The target is an oxidoreductase molybdopterin-binding domain protein from an unclassified Bacteriovorax.

Target sequence: MKGIFTILLALVFISNANARVPRQKIHLVGNYDKSIKSSFKVDFLNKYKLKKIKIRDPYQDNNFYEFEGLSLADIFNYFGPKAKSLDVVAINLYKINFKRNHPRAKKTFFVFKENGKFINVDKMGPMRIVRDYQGIIKDTDLALEGVEWVWMIKELRFE

Starting antibody Fv, with each chain numbered sequentially: VH: QVKLVESGGGVVQPGRSLRLSCEASGFTSNIFNDHWVRQAPGKGLEWVAVIARNSDLTYYADSVKGRFTISRDNSKNTVFMQMDSLRAEDTAVYYCHRLYRSPRIELFYWGQGTLVTVSS VL: DIQMTQSPSTLSASVGDRVTITCRASQFISSYLAWYQQKPGKAPKLLIYKASTLESGVPSRFSGSGSETHFTLTISSLQPDDVATYYCQEYLYLPHTFGQGTKVEIK

Predicted structure:
């Protein structure tokens, strides 16, 4: 019975460690692909072709992190293929608008994993925007460049 | 020198209306969420409403929903609260409050309050 | 909505005593908790934000700790100037709910 007990304990550990998906859902609103359910936990995104990107995070001491997620271009193509714009809404109602033709659409990323782990709300998850940015972002530049770094995303509103 | 100043409080009868103003100086109006918080005499603090920093998205406490309306005029750096169908339980000091939250910086600002008294 | 439960409601202590006020959230709020001091006729004064970060100009005898749902404000050595009502507030989810307050008095 040792082998069965060991497997059960390992499955419990693996399940708890690997299935720690943030409980908060992302909501789709407006002109999105209606074949997709209107809300989901971020592990749903694993079904898409994800990008892994190493980005210097100015909000985490300018250290490099490997993020995993979708570009803004992918978000439009997968979720809002007929939409011309997207409102990204955070839990505190902060909102930013992106046009489909946003010049950095392929360099703006909606990420839900950091260094292989789901991002909880204590690290501004379950989903946040990061941008592929050259060099160190000075504090004086964060006021402008930081506007598009949305934290704690709750809603993607397609128009 | 940032500053928040509330005005528009006063004494009114039940069922009447008042409009509160919160004038901000020394800020850029687009980075803060603007909140109203109230405190009835001898009672604790009660959150009332918010208007989001760069949108017209709003949220209200259940106790005021449908009667109070928060709005903003960016050209005047002023947040308003229209209070309709006032009740005795709306008697309170009303504070405007600004919050900016980012991963690195969190900023909290409060006005000194304006008194609203609803009595017959 | 999240409920914030403070204890105690009233606290009486001597000058120099260590004072502890607790705040419990009905849901996970990470560390998005603020502590305020309020004296009669005055606006609330921010003491601590993000559970443990001391606001500029606040005396170092004030400290905050905790995360997730259980939080503590500590005054290491109570002074006469600390006679006030203290409030916790969560600011992660809307509405940003306050605790009911703790009145601190000197014996």
């Amino acid at each position: 019975m040792k082998g069965i007990f060991t497997i059960l304990l390992a499955l419990v550990f693996i399940s708890n460690a690997n299935a720690r998906v943030p409980r908060q859902k992302i909501h789709l609103v407006g002109n999105y692909d209606k074949s997709i359910k209107s809300s989901f936990k971020v592990d749903f995104l694993n079904k898409y072709k994800l990008k892994k990107i190493k980005i210097r995070d100015p909000y985490q001491d300018n250290n490099f992190y490997e993020f995993e997620g979708l570009s803004l271009a992918d978000i439009f193509n997968y979720f809002g293929p007929k939409a011309k714009s997207l409102d990204v809404v955070a839990i505190n109602l902060y909102k930013i608008n992106f046009k489909r033709n946003h010049p950095r659409a392929k360099k703006t990323f909606f990420v839900f994993k950091e260094n292989g782990k789901f991002i909880n709300v204590d690290k501004m998850g379950p989903m946040r925007i990061v941008r592929d940015y050259q060099g160190i972002i000075k504090d004086t530049d964060l006021a402008l460049e930081g506007v598009e770094w949305v934290w704690m995303i709750k809603e993607l509103r397609f128009e | 020198q940032v500053k928040l100043v509330e005005s528009g409080g006063g004494v009114v009868q039940p069922g009447r209306s008042l409009r509160l103003s919160c004038e901000a100086s020394g800020f850029t109006s687009n980075i803060f969420n603007d909140h109203w918080v109230r405190q009835a005499p001898g009672k604790g603090l009660e959150w009332v409403a918010v208007i989001a920093r760069n949108s017209d998205l709003t949220y209200y406490a259940d106790s005021v929903k449908g009667r109070f309306t928060i709005s903003r005029d960016n050209s005047k750096n002023t947040v308003f609260m229209q209070m309709d169908s006032l009740r005795a339980e709306d008697t309170a000091v009303y504070y405007c409050h600004r919050l900016y939250r980012s991963p690195r910086i969190e900023l909290f600002y409060w006005g000194q309050g304006t008194l609203v008294t609803v009595s017959s | 909505d999240i409920q914030m439960t403070q204890s105690p409601s009233t606290l009486s202590a001597s000058v120099g005593d260590r004072v502890t006020i607790t705040c419990r959230a009905s849901q996970f709020i990470s560390s998005y908790l603020a502590w305020y001091q309020q004296k009669p006729g005055k606006a609330p004064k921010l003491l601590i934000y993000k559970a443990s970060t001391l606001e500029s100009g606040v005396p170092s005898r004030f400290s905050g700790s905790g995360s997730e749902t259980h939080f503590t404000l500590t005054i290491s050595s109570l002074q006469p100037d600390d006679v006030a009502t203290y409030y916790c507030q969560e600011y992660l989810y809307l509405p940003h709910t306050f605790g009911q307050g703790t009145k601190v008095e000197i014996k």

Every structure and effect described here comes from computational prediction of the complex, and none is measured.

## Mutant 1: H:N54F

H:N54F puts an aromatic ring into CDR-H2 (H: and L: mark the heavy and light chains; target residues have no prefix). The original asparagine lies against Y94 and hydrogen-bonds to the backbone of K95.

The mutant comes out behind in the prediction, so the starting design remains the incumbent, the best so far. Phenylalanine touches Y94, I96 and V147, but these contacts apparently do not repay the lost hydrogen bond.

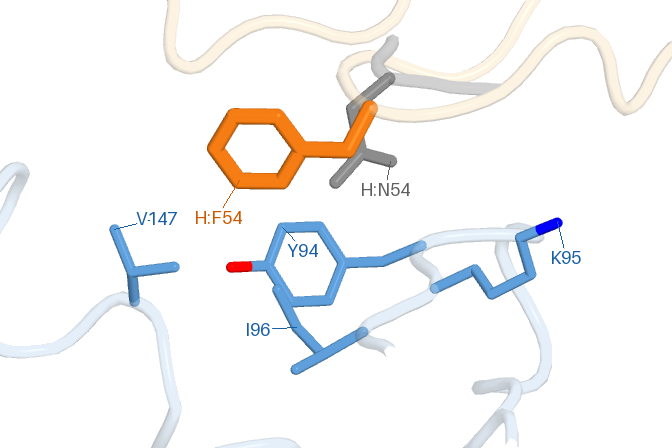
H:N54F beside Y94, K95, I96 and V147, with the old side chain gray, the new one orange and target residues blue. Dashes in these pictures mark polar contacts in a single prediction; the text counts only contacts that most of the models share.

## Mutant 2: H:N54R

H:N54R replaces the same asparagine, the partner of Y94 and K95, with a long, charged side chain.

The change is predicted to be tolerated, with no clear gain, and the incumbent stays. Arginine contacts Y94 and V147 without the backbone bond. That bond therefore seems replaceable, perhaps more readily by a flexible, polar residue than by a rigid ring.

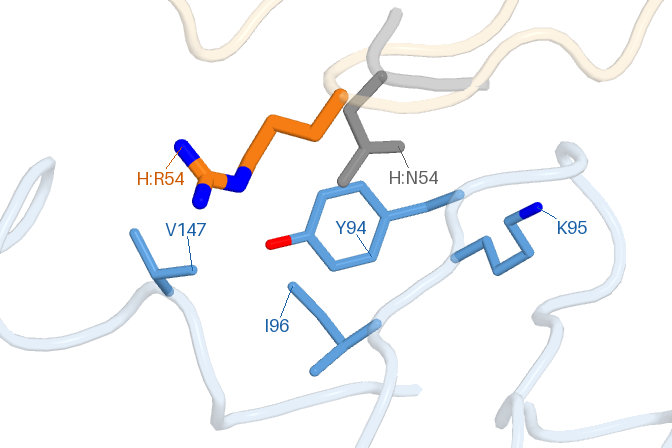
H:N54R with target residues Y94, K95, I96 and V147.

## Mutant 3: L:S30N

L:S30N enlarges a CDR-L1 serine that only grazes V121 and D122.

Predicted affinity falls. Yet asparagine rests against both residues and hydrogen-bonds to N120, while L:S31 gains a backbone hydrogen bond to D122. Nearby, L:F28 leaves V121 for R23, so the extra bulk may shift the loop unfavorably.

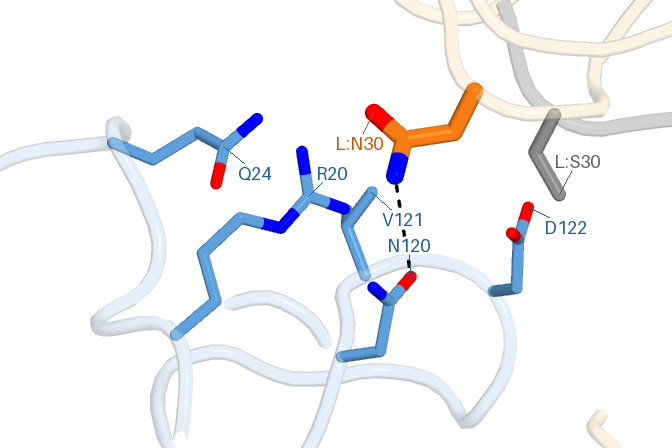
L:S30N among target residues R20, Q24, N120, V121 and D122.

## Mutant 4: H:P103N

H:P103N places a polar amide in CDR-H3, where proline nestles against Y59, M124 and W151.

The calculation disfavors it. No reliable pose emerges, so the new contacts are unknown. Proline probably offers both a nonpolar surface suited to this patch and a restraint on the loop's backbone.

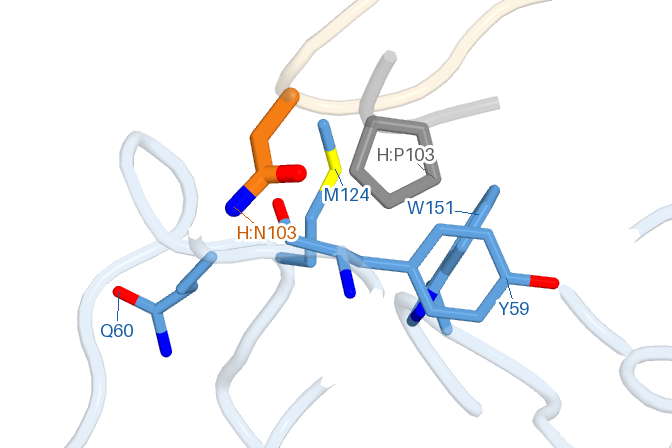
H:P103N near target residues Y59, Q60, M124 and W151.

## Mutant 5: H:S55R

In CDR-H2, H:S55R replaces a small serine that sits against K95.

This is predicted to be severely damaging, and the antibody cannot be placed with confidence. A large cation beside a lysine could bring both crowding and charge repulsion.

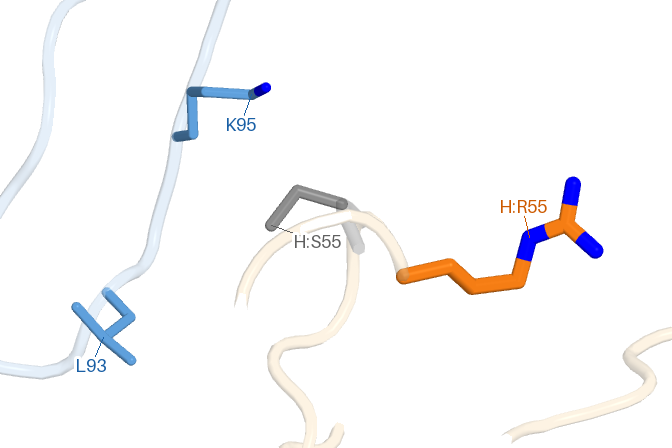
H:S55R laid onto the incumbent's pose, with target residues L93 and K95.

## Mutant 6: H:R104S and L:Y93L

H:R104S shortens a CDR-H3 arginine that forms a salt bridge with D139. L:Y93L replaces a CDR-L3 tyrosine that hydrogen-bonds to Q24 and leans on I91.

The pair comes out far behind in the prediction, with no dependable pose. Serine lacks the charge and leucine the hydroxyl, so two polar links are presumably lost, though the blame cannot be divided.

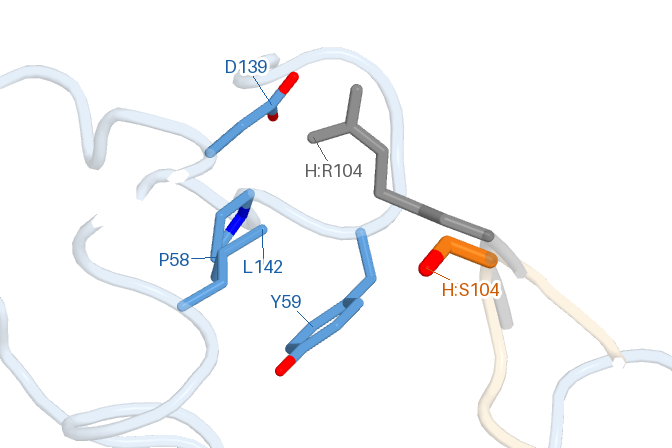
H:R104S laid onto the incumbent's pose, with target residues P58, Y59, D139 and L142.

## Mutant 7: H:P103V and L:L94R

H:P103V exchanges the proline on Y59, M124 and W151 for a branched hydrophobe. L:L94R puts a charge in CDR-L3, where leucine contacts N92 and L93.

Predicted affinity falls steeply, and the binding geometry becomes uncertain. Valine may alter the loop's shape, or arginine may fit poorly against nonpolar L93; this mutant cannot separate the two.

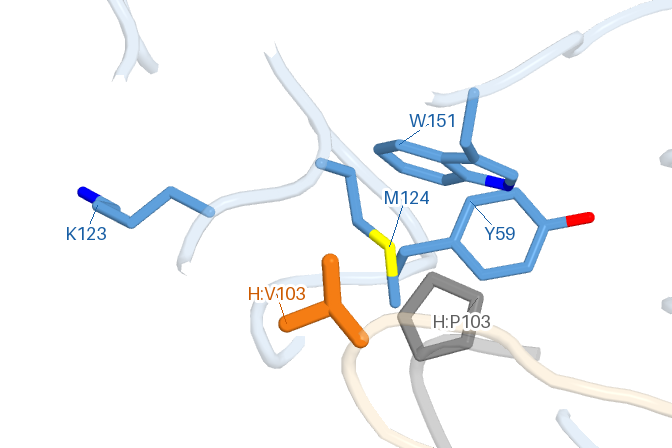
H:P103V with target residues Y59, K123, M124 and W151.

## Mutant 8: L:Y93I

L:Y93I changes only the tyrosine that engages Q24 and I91.

It is expected to hurt. Isoleucine keeps no consistent contact with the target, which suggests that hydrophobicity alone cannot replace the ring's reach and its hydroxyl.

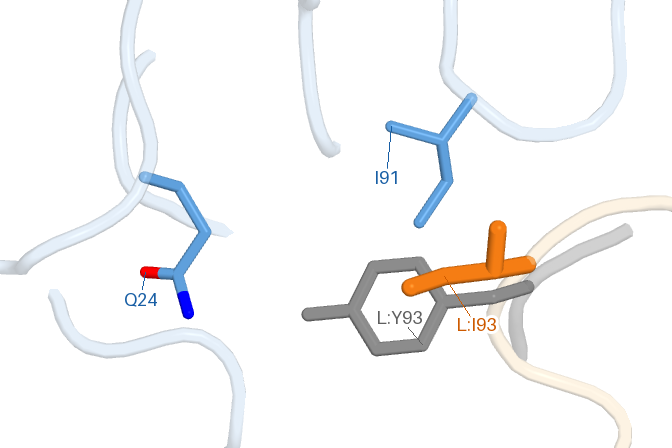
L:Y93I with target residues Q24 and I91.

## Mutant 9: H:I31R

H:I31R introduces arginine into CDR-H1, in place of an isoleucine with no lasting target contact.

The mutant comes out ahead in the prediction and becomes the incumbent. Arginine lies against Y94 and W151 and hydrogen-bonds to the backbones of G146 and W149; L:F28 also picks up R23. The fit likely reflects arginine's length and its flat guanidinium group, which suits both aromatic rings and backbone carbonyls.

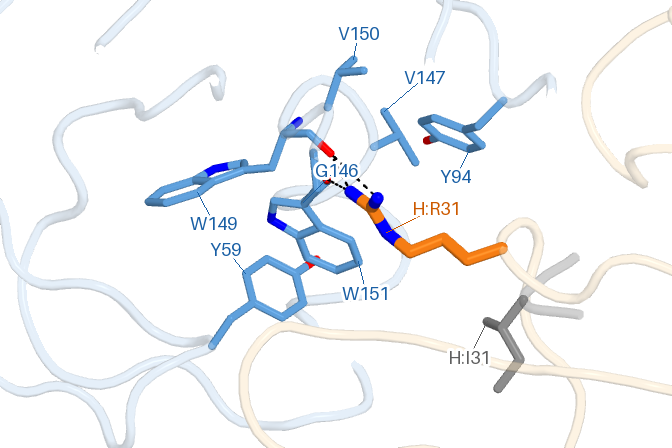
H:I31R, with the earlier binder laid onto the new pose, near target residues including Y94, G146, W149 and W151.

## Mutant 10: H:P103E

H:P103E brings a negative charge to the proline site facing Y59, M124 and W151.

The change is disfavored by the calculation. Glutamate forms a salt bridge with R128 and touches Q60, K123 and M124, but gives up both aromatic partners, and L:L92 loses V121. The charge pair seems a poor trade for proline's shape and packing.

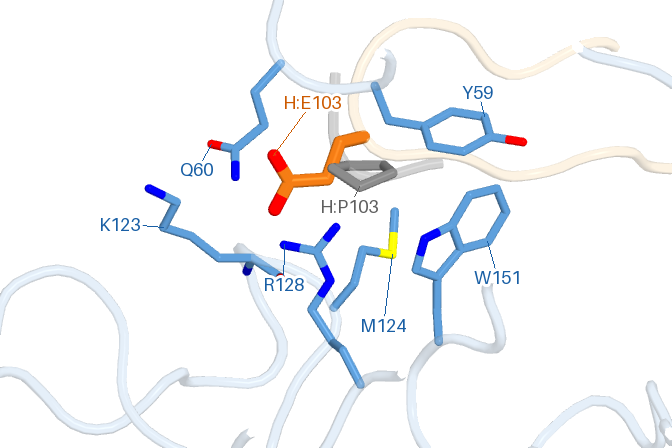
H:P103E among target residues Y59, Q60, K123, M124, R128 and W151.

## Mutant 11: H:R104I

H:R104I substitutes a hydrophobe for the arginine, which in the current incumbent's model pairs with D61 rather than D139.

Predicted affinity drops. Isoleucine touches Y59 but cannot form a salt bridge, and H:R101 loses contact with M124. With aspartates within reach, this position probably needs its positive charge.

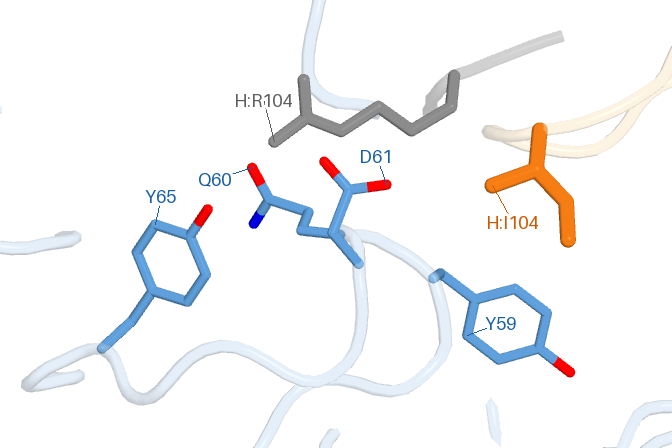
H:R104I with target residues Y59, Q60, D61 and Y65.

## Mutant 12: H:L57M

H:L57M is a conservative change in CDR-H2, where leucine rests on L93 and K95.

The prediction is essentially unchanged, and the incumbent keeps leucine. Methionine retains both contacts and adds V89, suggesting that either hydrophobe covers this surface adequately.

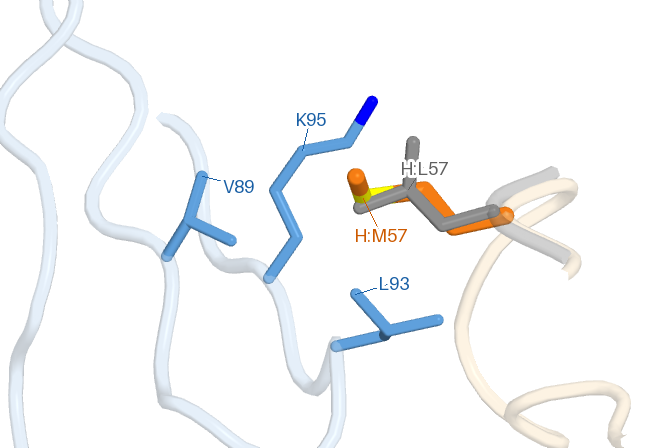
H:L57M beside target residues V89, L93 and K95.

## Mutant 13: H:I105R and L:S30G

H:I105R replaces a CDR-H3 isoleucine that has no stable target contact. L:S30G removes the serine side chain that skims V121 and D122.

Together they are predicted to be advantageous, and both enter the incumbent. Arginine finds no steady partner and glycine still only brushes the target, but neighboring L:S31 gains backbone and side-chain hydrogen bonding to D122. Glycine may let CDR-L1 settle more comfortably, although neither change can be credited alone.

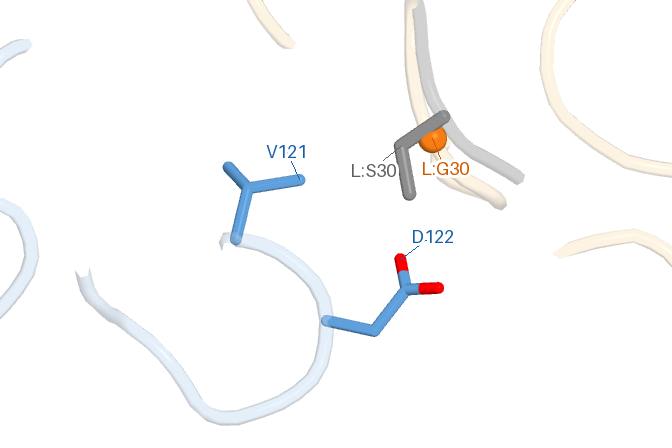
L:S30G with target residues V121 and D122.

## Mutant 14: H:R101M

H:R101M removes a charge from CDR-H3, where arginine lies against M124 and M152.

Predicted affinity rises, making this the incumbent. Methionine retains only M124, so added contact does not explain the gain. A neutral side chain plausibly costs less to bury on this nonpolar surface.

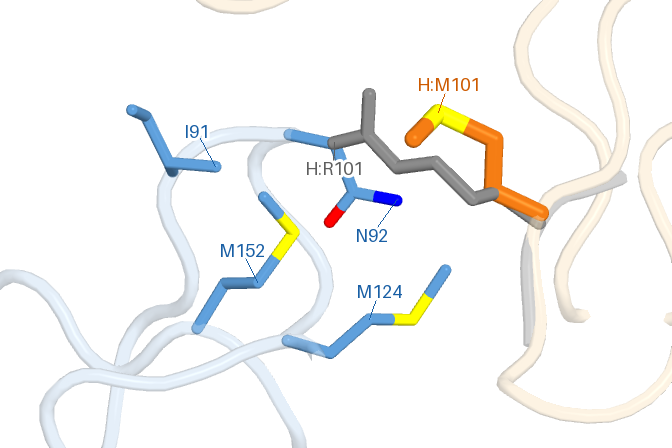
H:R101M near target residues I91, N92, M124 and M152.

## Mutant 15: H:D34A and L:G30A

H:D34A neutralizes a CDR-H1 aspartate with no regular target partner. L:G30A adds a methyl group to the glycine lightly touching V121 and D122.

The combination is expected to hurt. Neither site's contacts change, and L:Y32 gains M124, leaving the result unexplained. Lost glycine flexibility or a structural role for the aspartate are both possible.

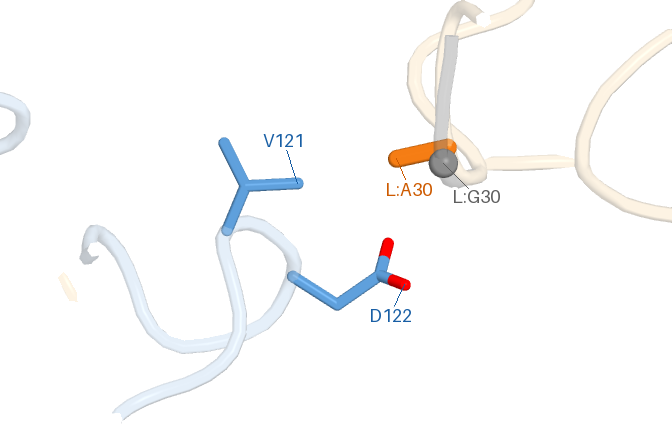
L:G30A with target residues V121 and D122.

## Mutant 16: L:Y93S

L:Y93S keeps a hydroxyl but removes the ring of the tyrosine that meets Q24 and I91.

The mutant trails the incumbent in the prediction. Serine scarcely reaches I91 and makes no bond to Q24, so the hydroxyl seems useful only when held far enough out.

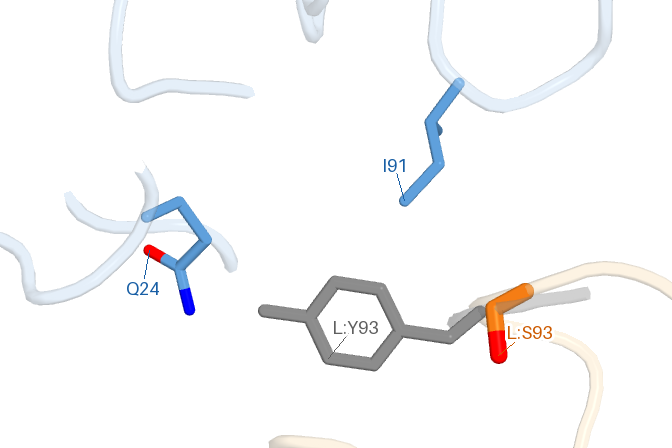
L:Y93S with target residues Q24 and I91.

## Mutant 17: H:T28N

H:T28N exchanges one polar residue for another at a CDR-H1 position with no persistent target contact.

Predicted affinity holds about level, and the change is not kept. Asparagine does not engage the target either, which likely explains the indifference.

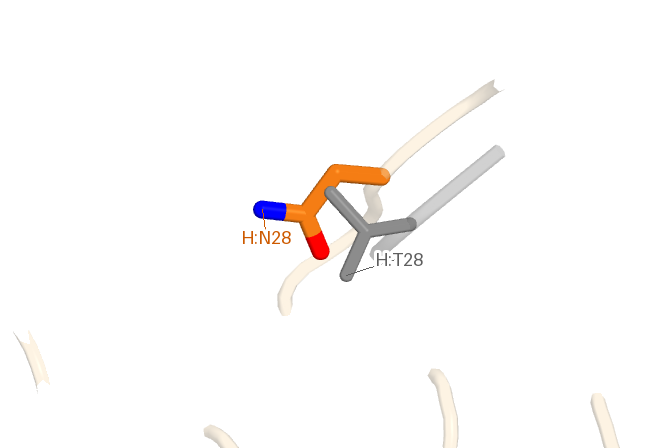
H:T28N, with no target residue close enough to draw.

## What the target wants

The overall best design is mutant 14, which carries H:I31R, H:R101M, H:I105R and L:S30G and comes out far ahead of the start in the prediction.

Final sequence: VH: QVKLVESGGGVVQPGRSLRLSCEASGFTSNRFNDHWVRQAPGKGLEWVAVIARNSDLTYYADSVKGRFTISRDNSKNTVFMQMDSLRAEDTAVYYCHRLYMSPRRELFYWGQGTLVTVSS VL: DIQMTQSPSTLSASVGDRVTITCRASQFIGSYLAWYQQKPGKAPKLLIYKASTLESGVPSRFSGSGSETHFTLTISSLQPDDVATYYCQEYLYLPHTFGQGTKVEIK

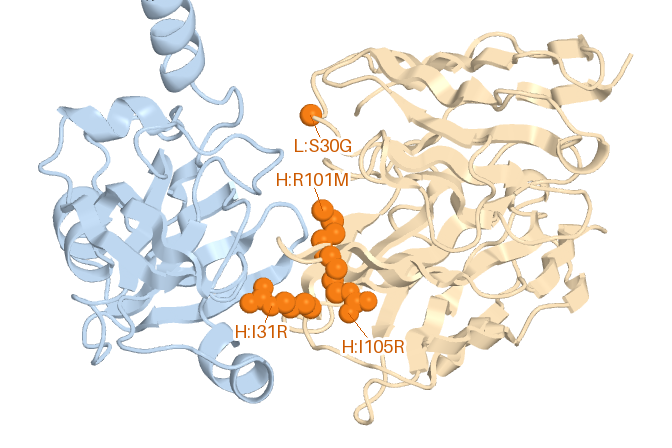
The final complex, with the target pale blue, the binder pale orange and side chains that differ from the start as orange spheres.

On the heavy chain, the predictions favor a long hydrogen-bond donor, H:R31, against Y94, W151 and the nearby backbone. They favor nonpolar residues around M124, namely H:M101 and H:P103, and the positive charge of H:R104 within reach of D139 or D61. In CDR-H2, the small H:S55 is preferred to arginine, while H:N54R and H:L57M are tolerated.

On the light chain, they favor the ring and hydroxyl of L:Y93, spanning I91 and Q24. L:G30 beside D122 and nonpolar L:L94 against L93 also appear suitable, although their support, like that for H:R105, comes from paired changes.

The calculation disfavors phenylalanine in place of H:N54, asparagine in place of L:S30, a bulky cation at H:S55, polar replacements for H:P103, an uncharged H:R104 substitute and shorter side chains at L:Y93. Extra contacts alone are a poor guide: the predictions favor side chains whose charge, reach and shape suit the surface they meet.